# Mutating a nanobody against a Streptomyces helix-turn-helix protein

The target was a helix-turn-helix domain-containing protein from Streptomyces, possibly one domain of a longer chain. Its binding site spanned several helices and two loops, one carrying a proline and a tryptophan, the other a tyrosine between glycines.

Target sequence: MRDALERLHTQPEHPWTTETLAVATSVSRATLSRRFRSVLGQTPGAYVTQWRIDLASVRLRDTDEPVESISGAVGYGSPHAFSRAFGRVRGTTPDGRPPAPPAGRRSAPRPRWRR

Starting nanobody (VHH): QVQLQESGGGLVQSGGSLRLSCAASRNDFSDYIMGWYRQAPGNQRELVASILNTGSAMYVDSVKGRFTISRDIAENTVYLQMNSLNPEDTAVYYCKGVDIDDDEGPDYWGKGTQVTVSS

Here is the predicted structure of the unmutated complex.
């Protein structure tokens, strides 16, 4: 468990999934998934996303770095993917504005179960 | 509905090289973690290499220094350059896409391409 968290925390730019983290830590995928759910209440992927966005939030607040540079440094090569993940975790766009609603034929409230 | 299609497999002598390609049709995988997997007869599929859309890559120890994963985001294509091949690399090679933010979602697999390395 500690080895997995240390890798995620120090190397957010790596292509982490449950499976790649399991390989890197020499444990089975099932064991890793079980430990994350039991100890942290999340999947490894959800934890990685939250960590990446938390790191990005600190850098956005504390530096003048461009959003594109910060997003790449935490593992997002697309501004769109970064903004979507940021909105899911923080409730705002990276510049602090409310996220745009999903595109659709008619404006309807987004279902809460998809958050 | 997702259509990943691998190509570039074939028969090659030990010490040789092959370049595999994985093209996505119909779907944009630019926001996905892409990877190559392989399955030898009688074995389970195993990870070979994985890559973010930043170009950051990860390799299993058995292929480090010999294989290089890369991707072209604009062409929606992932590559695996395989050098210094040996008979133990013989397998069906599959490409896979995983959403960077939702690894509980469905896996997107290609159909596979055969690589056979003769001694």
């Amino acid at each position: 468990m500690r080895d997995a968290l240390e890798r995620l925390h120090t190397q957010p730019e790596h292509p982490w999934t449950t499976e790649t983290l399991a390989v890197a830590t020499s444990v089975s995928r099932a064991t890793l998934s079980r430990r994350f759910r039991s100890v942290l209440g999340q999947t490894p992927g959800a934890y990685v996303t939250q960590w990446r966005i938390d790191l990005a939030s600190v850098r956005l607040r504390d530096t003048d770095e461009p959003v594109e540079s910060i997003s790449g440094a935490v593992g997002y090569g697309s501004p769109h993917a970064f903004s979507r993940a940021f909105g899911r975790v923080r409730g705002t766009t990276p510049d602090g504005r409310p996220p745009a609603p999903p595109a659709g034929r008619r404006s309807a409230p987004r279902p809460r179960w998809r958050r | 509905q997702v259509q990943l299609q691998e190509s570039g497999g074939g028969l090659v002598q030990s010490g040789g090289s092959l370049r595999l390609s994985c093209a996505a049709s119909r779907n944009d995988f630019s926001d996905y973690i892409m990877g190559w997997y392989r399955q030898a007869p009688g074995n389970q599929r195993e990870l070979v290499a994985s890559i973010l859309n930043t170009g950051s890559a990860m390799y299993v120890d058995s292929v480090k220094g010999r294989f290089t994963i890369s991707r072209d985001i604009a062409e929606n294509t992932v590559y695996l350059q395989m050098n210094s091949l040996n008979p133990e690399d013989t397998a069906v090679y599959y490409c896979k896409g995983v959403d960077i933010d939702d690894d509980e979602g469905p896996d997107y697999w290609g159909k596979g391409t055969q690589v056979t390395v003769s001694s």

All structures and binding effects described here came from computation, not experiment. Numbering runs sequentially along each chain rather than by an antibody scheme.

At the start, the binder's CDR1 reached target Pro15, Thr17 and the region around Arg84, while CDR2 lay across the two loops. CDR3 made largely polar contacts, including hydrogen bonds to target Thr18, Thr49 and Tyr76. Binder Tyr37 and Lys96 both engaged target Glu19. Each mutant was made from the best design so far, called the parent, and compared with it.

Mutant 1. With p.Asp31Gln in CDR1, predicted affinity fell. Asp31 had formed a salt bridge with target Arg84, hydrogen-bonded to Ser78 and rested against Ala81. The longer, neutral glutamine only grazed Ala81, suggesting that a short acidic side chain suited this spot beside the arginine.

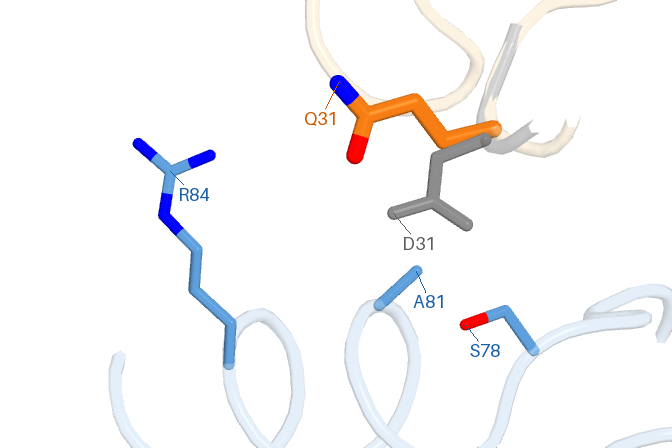
The p.Asp31Gln site, with the old side chain in gray, the new one in orange and target Ser78, Ala81 and Arg84 in blue. Dashes in these pictures mark polar contacts in a single prediction; the text counts only contacts that most of the models share.

Mutant 2. The CDR2 mutation p.Leu52Tyr came out behind in the prediction. Leucine had touched target His14, Pro15 and Gly75, whereas tyrosine lay against Tyr76 and Gly77 and hydrogen-bonded to the Gly77 backbone. Binder Ile100 gained contact with target Arg52, but binder Ser50 and Thr54 lost their packing. The large ring may have cost its neighbors more than it contributed.

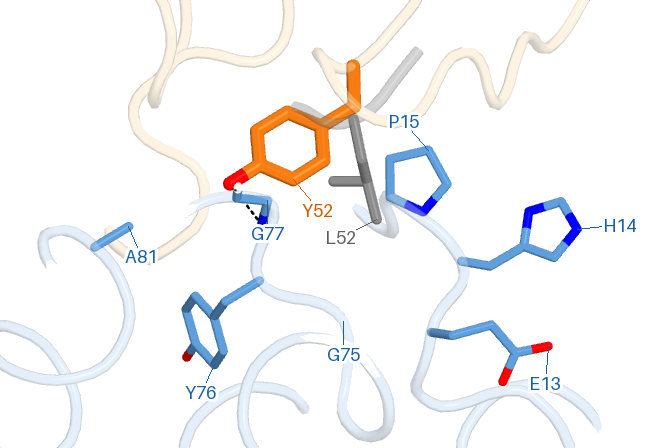
Mutation p.Leu52Tyr among target His14, Pro15, Gly75, Tyr76 and Gly77.

Mutant 3. In CDR3, p.Asp101Gln had a strongly negative predicted effect. Asp101 had hydrogen-bonded to target Thr49 and Tyr76 and leaned on that tyrosine. The mutant could not be placed reliably, so its contacts were unknown, but a carboxylate is well suited to accepting hydrogen bonds from such hydroxyl-bearing residues.

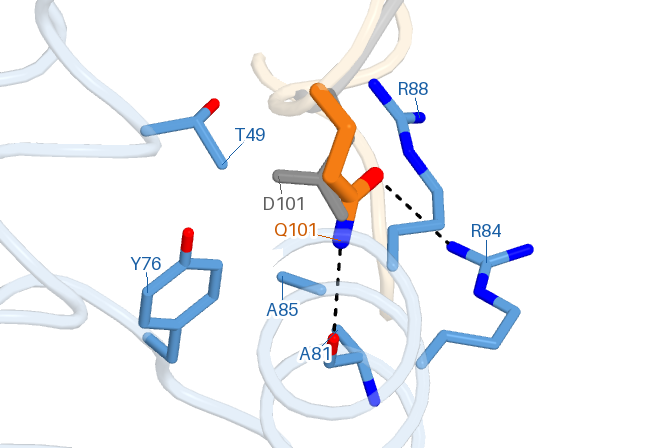
Mutation p.Asp101Gln near target Thr49, Tyr76, Arg84 and Arg88.

Mutant 4. Together, p.Val98Asn and p.Ile100Leu in CDR3 left predicted affinity about unchanged, and the parent was kept. Leucine preserved isoleucine's contact with target Tyr76, while asparagine only brushed Thr17, where valine had packed. Either both changes were tolerated or their effects canceled.

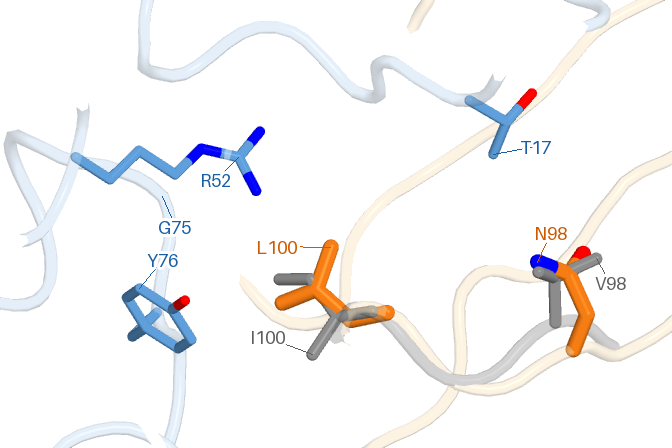
Mutations p.Val98Asn and p.Ile100Leu with target Thr17, Arg52, Gly75 and Tyr76.

Mutant 5. The CDR3 mutation p.Asp101Glu was predicted to destabilize the complex severely. No dependable binding arrangement emerged. Glutamate keeps the charge but adds a methylene, so the bonds to target Thr49 and Tyr76 probably depended on aspartate's short reach, which glutamine had also exceeded.

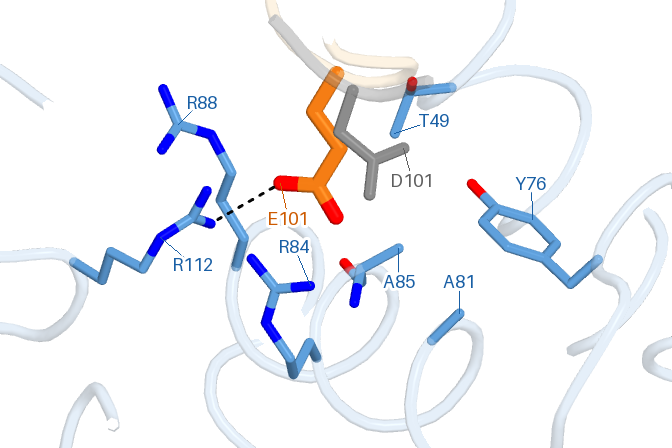
Mutation p.Asp101Glu beside target Thr49, Tyr76, Arg84 and Arg88.

Mutant 6. Predicted affinity fell steeply with p.Ile100Asp and p.Asp103Ser in CDR3. Ile100 had lain against target Tyr76, and Asp103 had hydrogen-bonded to the Thr18 side chain and the backbones of Thr18 and Gly45. The mutant's position was uncertain. Putting a charge against an aromatic ring and removing a polar anchor could each have hurt.

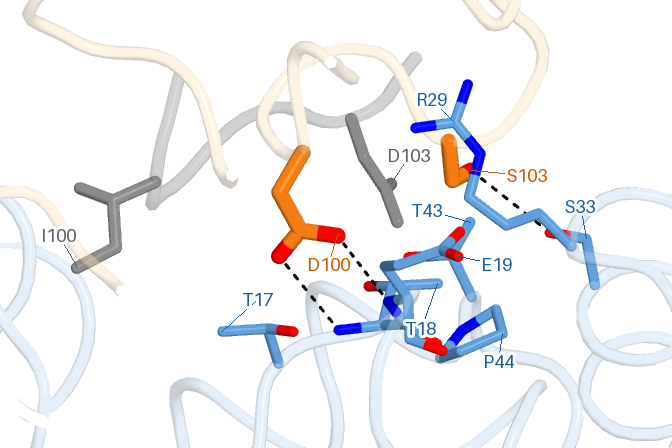
Mutations p.Ile100Asp and p.Asp103Ser, with target residues including Thr17, Thr18, Glu19 and Thr43.

Mutant 7. Back in CDR1, p.Asp31Thr came out far behind in the prediction. Its contacts could not be assigned with confidence. Threonine, like glutamine, cannot form a salt bridge with target Arg84, which strengthened the case that charge mattered here.

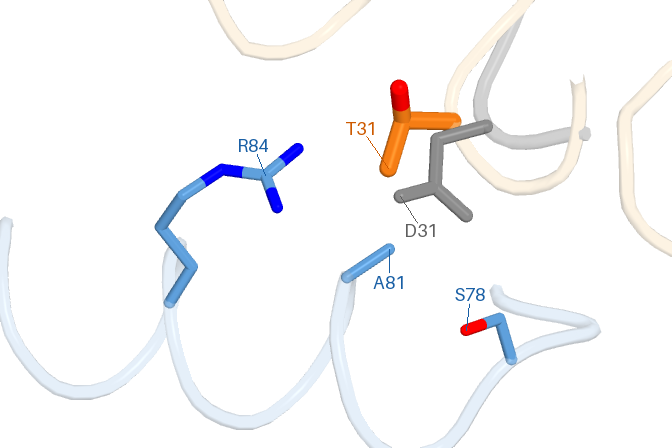
The p.Asp31Thr mutant laid onto the parent's pose, near target Ser78, Ala81 and Arg84.

Mutant 8. The predicted effect of p.Thr54Ser in CDR2 was strongly negative. Threonine had nestled against target Gly75 and Tyr76, and the serine mutant found no convincing placement. Serine retains the hydroxyl but lacks the methyl group, pointing to nonpolar packing as threonine's likely contribution.

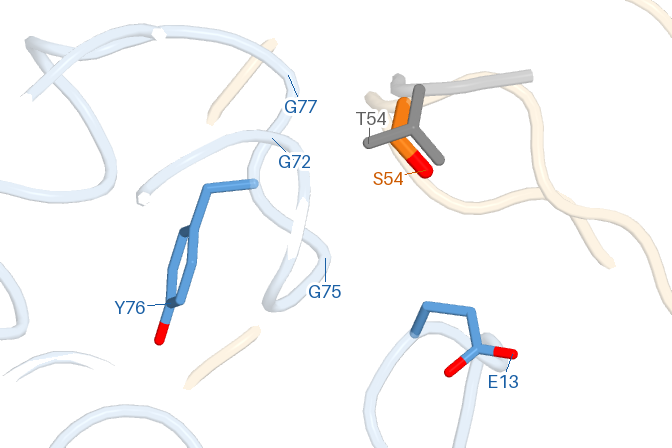
Mutation p.Thr54Ser with target Gly72, Gly75, Tyr76 and Gly77.

Mutant 9. With p.Asn53Gly in CDR2, predicted affinity rose, and this mutant became the parent. Asparagine had touched target Gly77 and hydrogen-bonded to its backbone. Glycine scarcely reached that residue, but neighboring binder Thr54 gained contact with target Gly72. Removing the side chain may have let the loop settle into a fit worth more than the lost hydrogen bond.

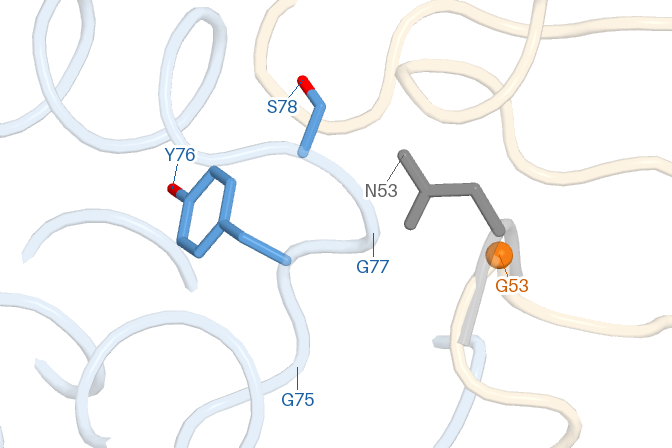
Mutation p.Asn53Gly alongside target Gly75, Tyr76, Gly77 and Ser78.

Mutant 10. Repeated in the Gly53 parent, p.Thr54Ser was predicted to destabilize the complex. Threonine had contacted target Gly72, Gly75 and Tyr76, while serine kept only Gly75. Binder Val98 also lost its contact with target Thr17. The methyl group again appeared useful, plausibly because glycines leave room for a partner to pack close to the backbone.

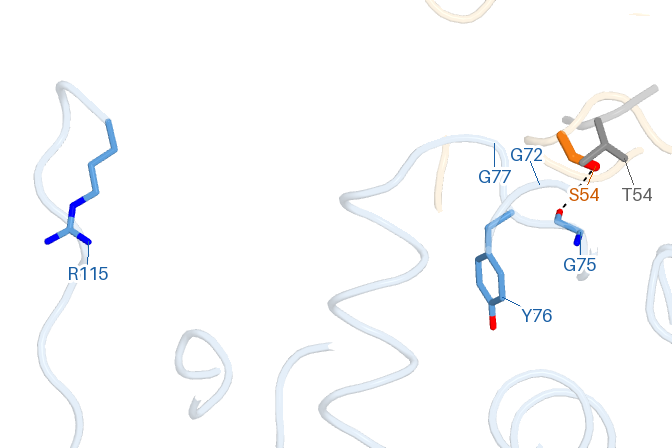
Mutation p.Thr54Ser near target Gly72, Gly75, Tyr76 and Arg115.

Mutant 11. Combining p.Thr54Gln and p.Ala57Leu in CDR2 made predicted affinity fall sharply. Glutamine held no lasting contact where threonine had packed, and residue 57 remained at the fringe of target His14 and Pro15. Packing was also lost between binder Leu52 and target His14, and between binder Asp101 and target Tyr76. Position 54 looked the likelier cause, although the mutations were not separated.

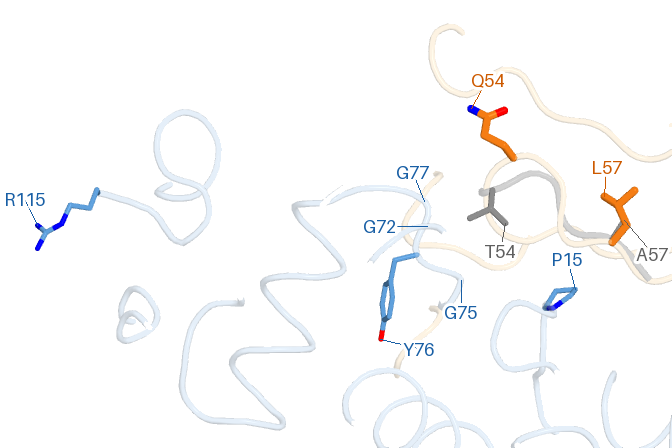
Mutations p.Thr54Gln and p.Ala57Leu with target Pro15, Gly72, Gly75 and Tyr76.

Mutant 12. The pair p.Ser50Lys in CDR2 and p.Glu104Asp in CDR3 came out far behind in the prediction. In the parent, Ser50 had touched target Pro15, and Glu104 had touched target Thr43. Lysine may have crowded the proline, or aspartate may have fallen short, but the modeled complex was too uncertain to tell.

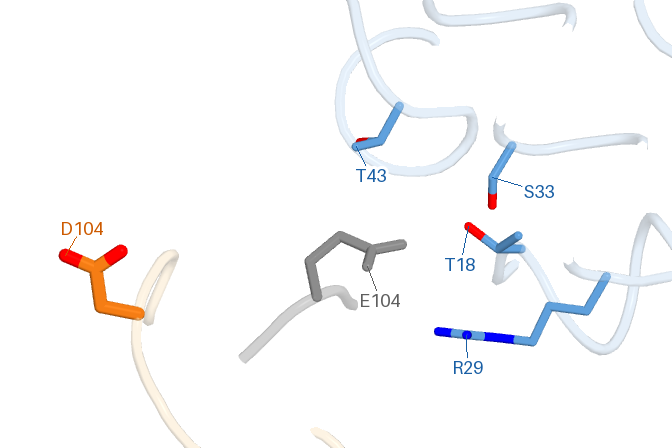
The p.Glu104Asp site, with the mutant laid onto the parent's pose, near target Thr18, Arg29, Ser33 and Thr43.

Mutant 13. On its own, p.Asp103Ser in CDR3 had a large negative predicted effect. Aspartate had hydrogen-bonded to both the side chain and the backbone of target Thr18, and the mutant had no trustworthy placement. Serine was probably too small to keep those bonds or supply packing in their stead.

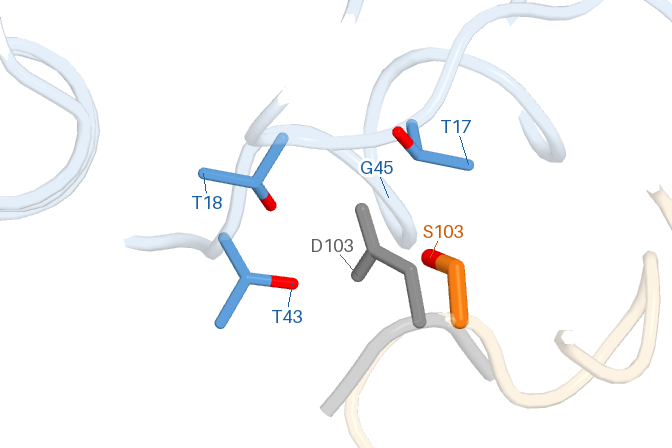
Mutation p.Asp103Ser beside target Thr17, Thr18, Thr43 and Gly45.

Mutant 14. Introducing p.Thr54Asn in CDR2 with p.Asp103Tyr in CDR3 was predicted to destabilize the complex greatly. The changes put at risk both threonine's packing around target Gly75 and aspartate's bonds to Thr18. New contacts could not be read reliably, and the double mutant could not show how tyrosine would have fared alone.

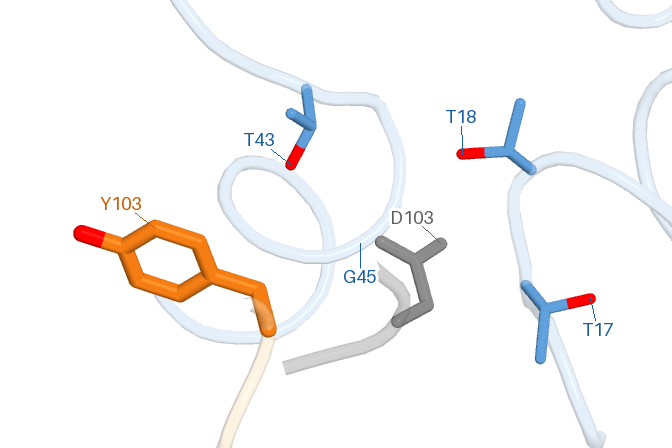
The p.Asp103Tyr site, with the mutant laid onto the parent's pose, near target Thr17, Thr18, Thr43 and Gly45.

Mutant 15. For p.Gly53Leu in CDR2, predicted affinity fell a long way. Leucine lay against target Gly77 and Ser78, where glycine had made almost no contact, so the contacts alone did not explain the loss. The loop may have favored a backbone shape that glycine adopts more easily than asparagine or, especially, leucine.

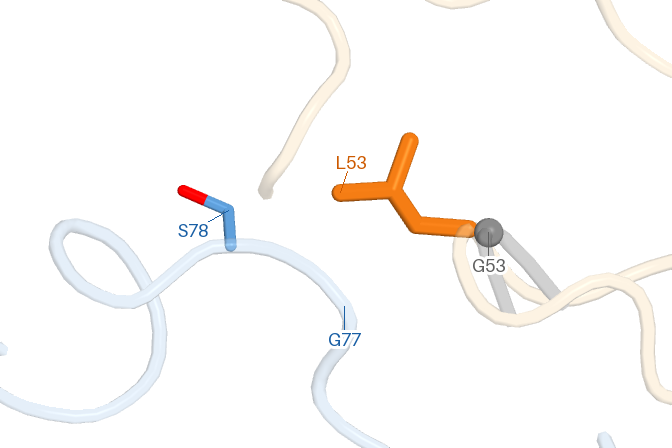
Mutation p.Gly53Leu next to target Gly77 and Ser78.

Mutant 16. The CDR2 mutation p.Ser50Leu had a strongly negative predicted effect. Residue 50 exchanged its contact with target Pro15 for one with Thr20. Meanwhile, binder framework residue Leu47 lost target Thr20 and Val23, and binder Val98 lost Thr17. The extra bulk seemed to displace existing packing.

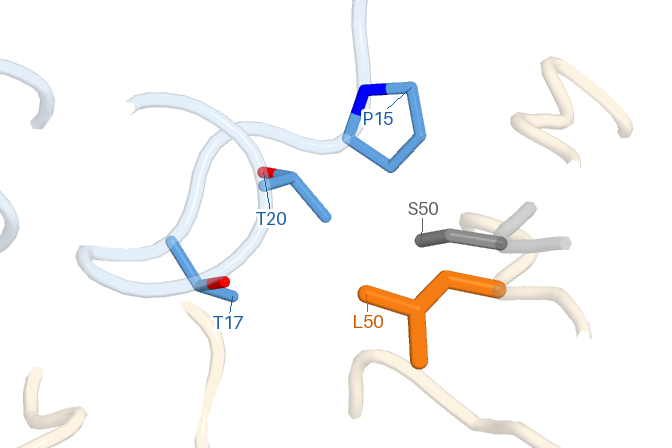
Mutation p.Ser50Leu among target Pro15, Thr17 and Thr20.

Mutant 17. With p.Leu52Asn in CDR2 and p.Asp103Trp in CDR3, the mutant came out far ahead in the prediction and became the parent. Leu52 had touched target Glu13, His14, Pro15 and Gly75; asparagine stayed against Pro15 and hydrogen-bonded to the Glu13 backbone. Tryptophan gave up aspartate's bonds to target Thr18 and spread across Trp16, Thr17, Thr18, Pro44, Gly45 and Val48. Covering this partly nonpolar patch with a broad indole was a plausible source of the gain, but neither mutation was tested alone.

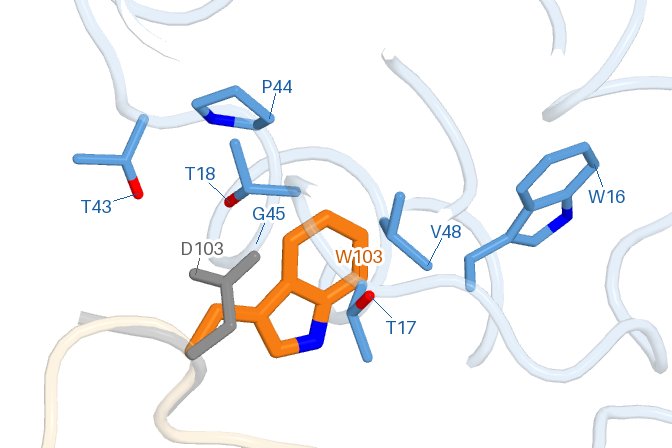
The p.Asp103Trp site with target Trp16, Thr17, Thr18, Pro44, Gly45 and Val48.

Mutant 18. The predicted effect of p.Thr54Val in CDR2 was roughly neutral, and the parent was retained. Valine met target Gly72 and Gly75 just as threonine had. It has a similar branched shape without the hydroxyl, so this result and the serine mutants together suggested that shape mattered more than hydrogen bonding here.

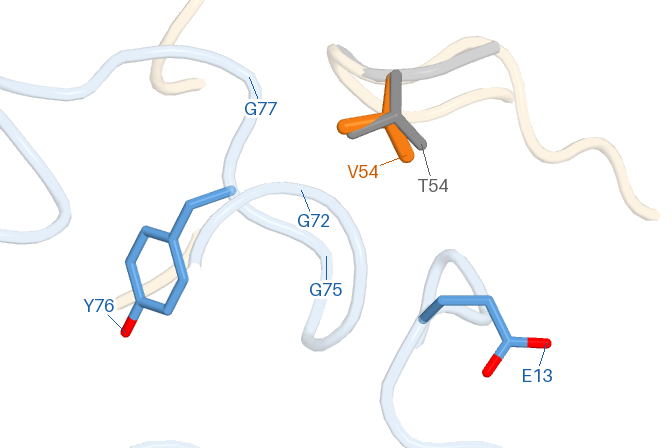
Mutation p.Thr54Val near target Gly72, Gly75, Tyr76 and Gly77.

The best design was mutant 17, carrying p.Leu52Asn, p.Asn53Gly and p.Asp103Trp. Its predicted affinity was far above that of the starting nanobody, and its interface was modeled with confidence.

Final sequence: QVQLQESGGGLVQSGGSLRLSCAASRNDFSDYIMGWYRQAPGNQRELVASINGTGSAMYVDSVKGRFTISRDIAENTVYLQMNSLNPEDTAVYYCKGVDIDDWEGPDYWGKGTQVTVSS

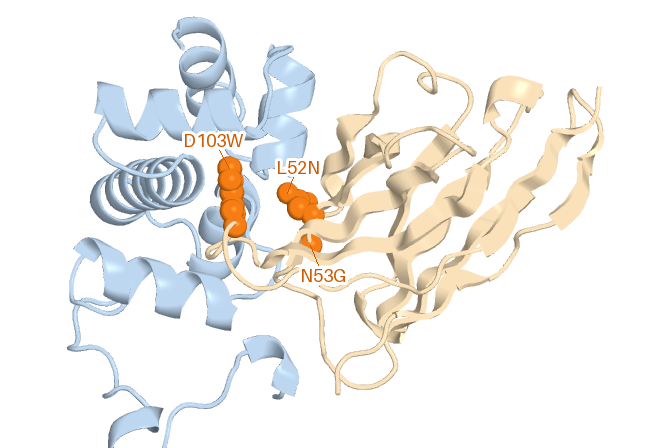
The whole final complex, with the target in pale blue, the binder in pale orange and side chains that differ from the start as orange spheres.

The predictions favored short acidic side chains at binder positions 31 and 101. In the final complex, Asp31 paired with target Arg84, while Asp101 bonded to target Thr49 and Tyr76 and paired with Arg88. They also favored tryptophan at 103, covering the target patch around Trp16 and Pro44, in combination with asparagine at 52, bonded to the target's Glu13 backbone. Elsewhere, CDR2 did best with a small serine at 50, glycine at 53 and a compact branched residue, threonine or valine, at 54.

Nonpolar packing came from binder Ile33, Leu47, Met58, Val98 and Ile100, while Tyr37 and Lys96 held target Glu19; of these, only positions 98 and 100 were varied. The predictions argued against neutralizing Asp31, lengthening Asp101, shrinking residue 54 or 103 to serine, and adding bulk at 50, 52 or 53, even where the larger side chain made new contacts.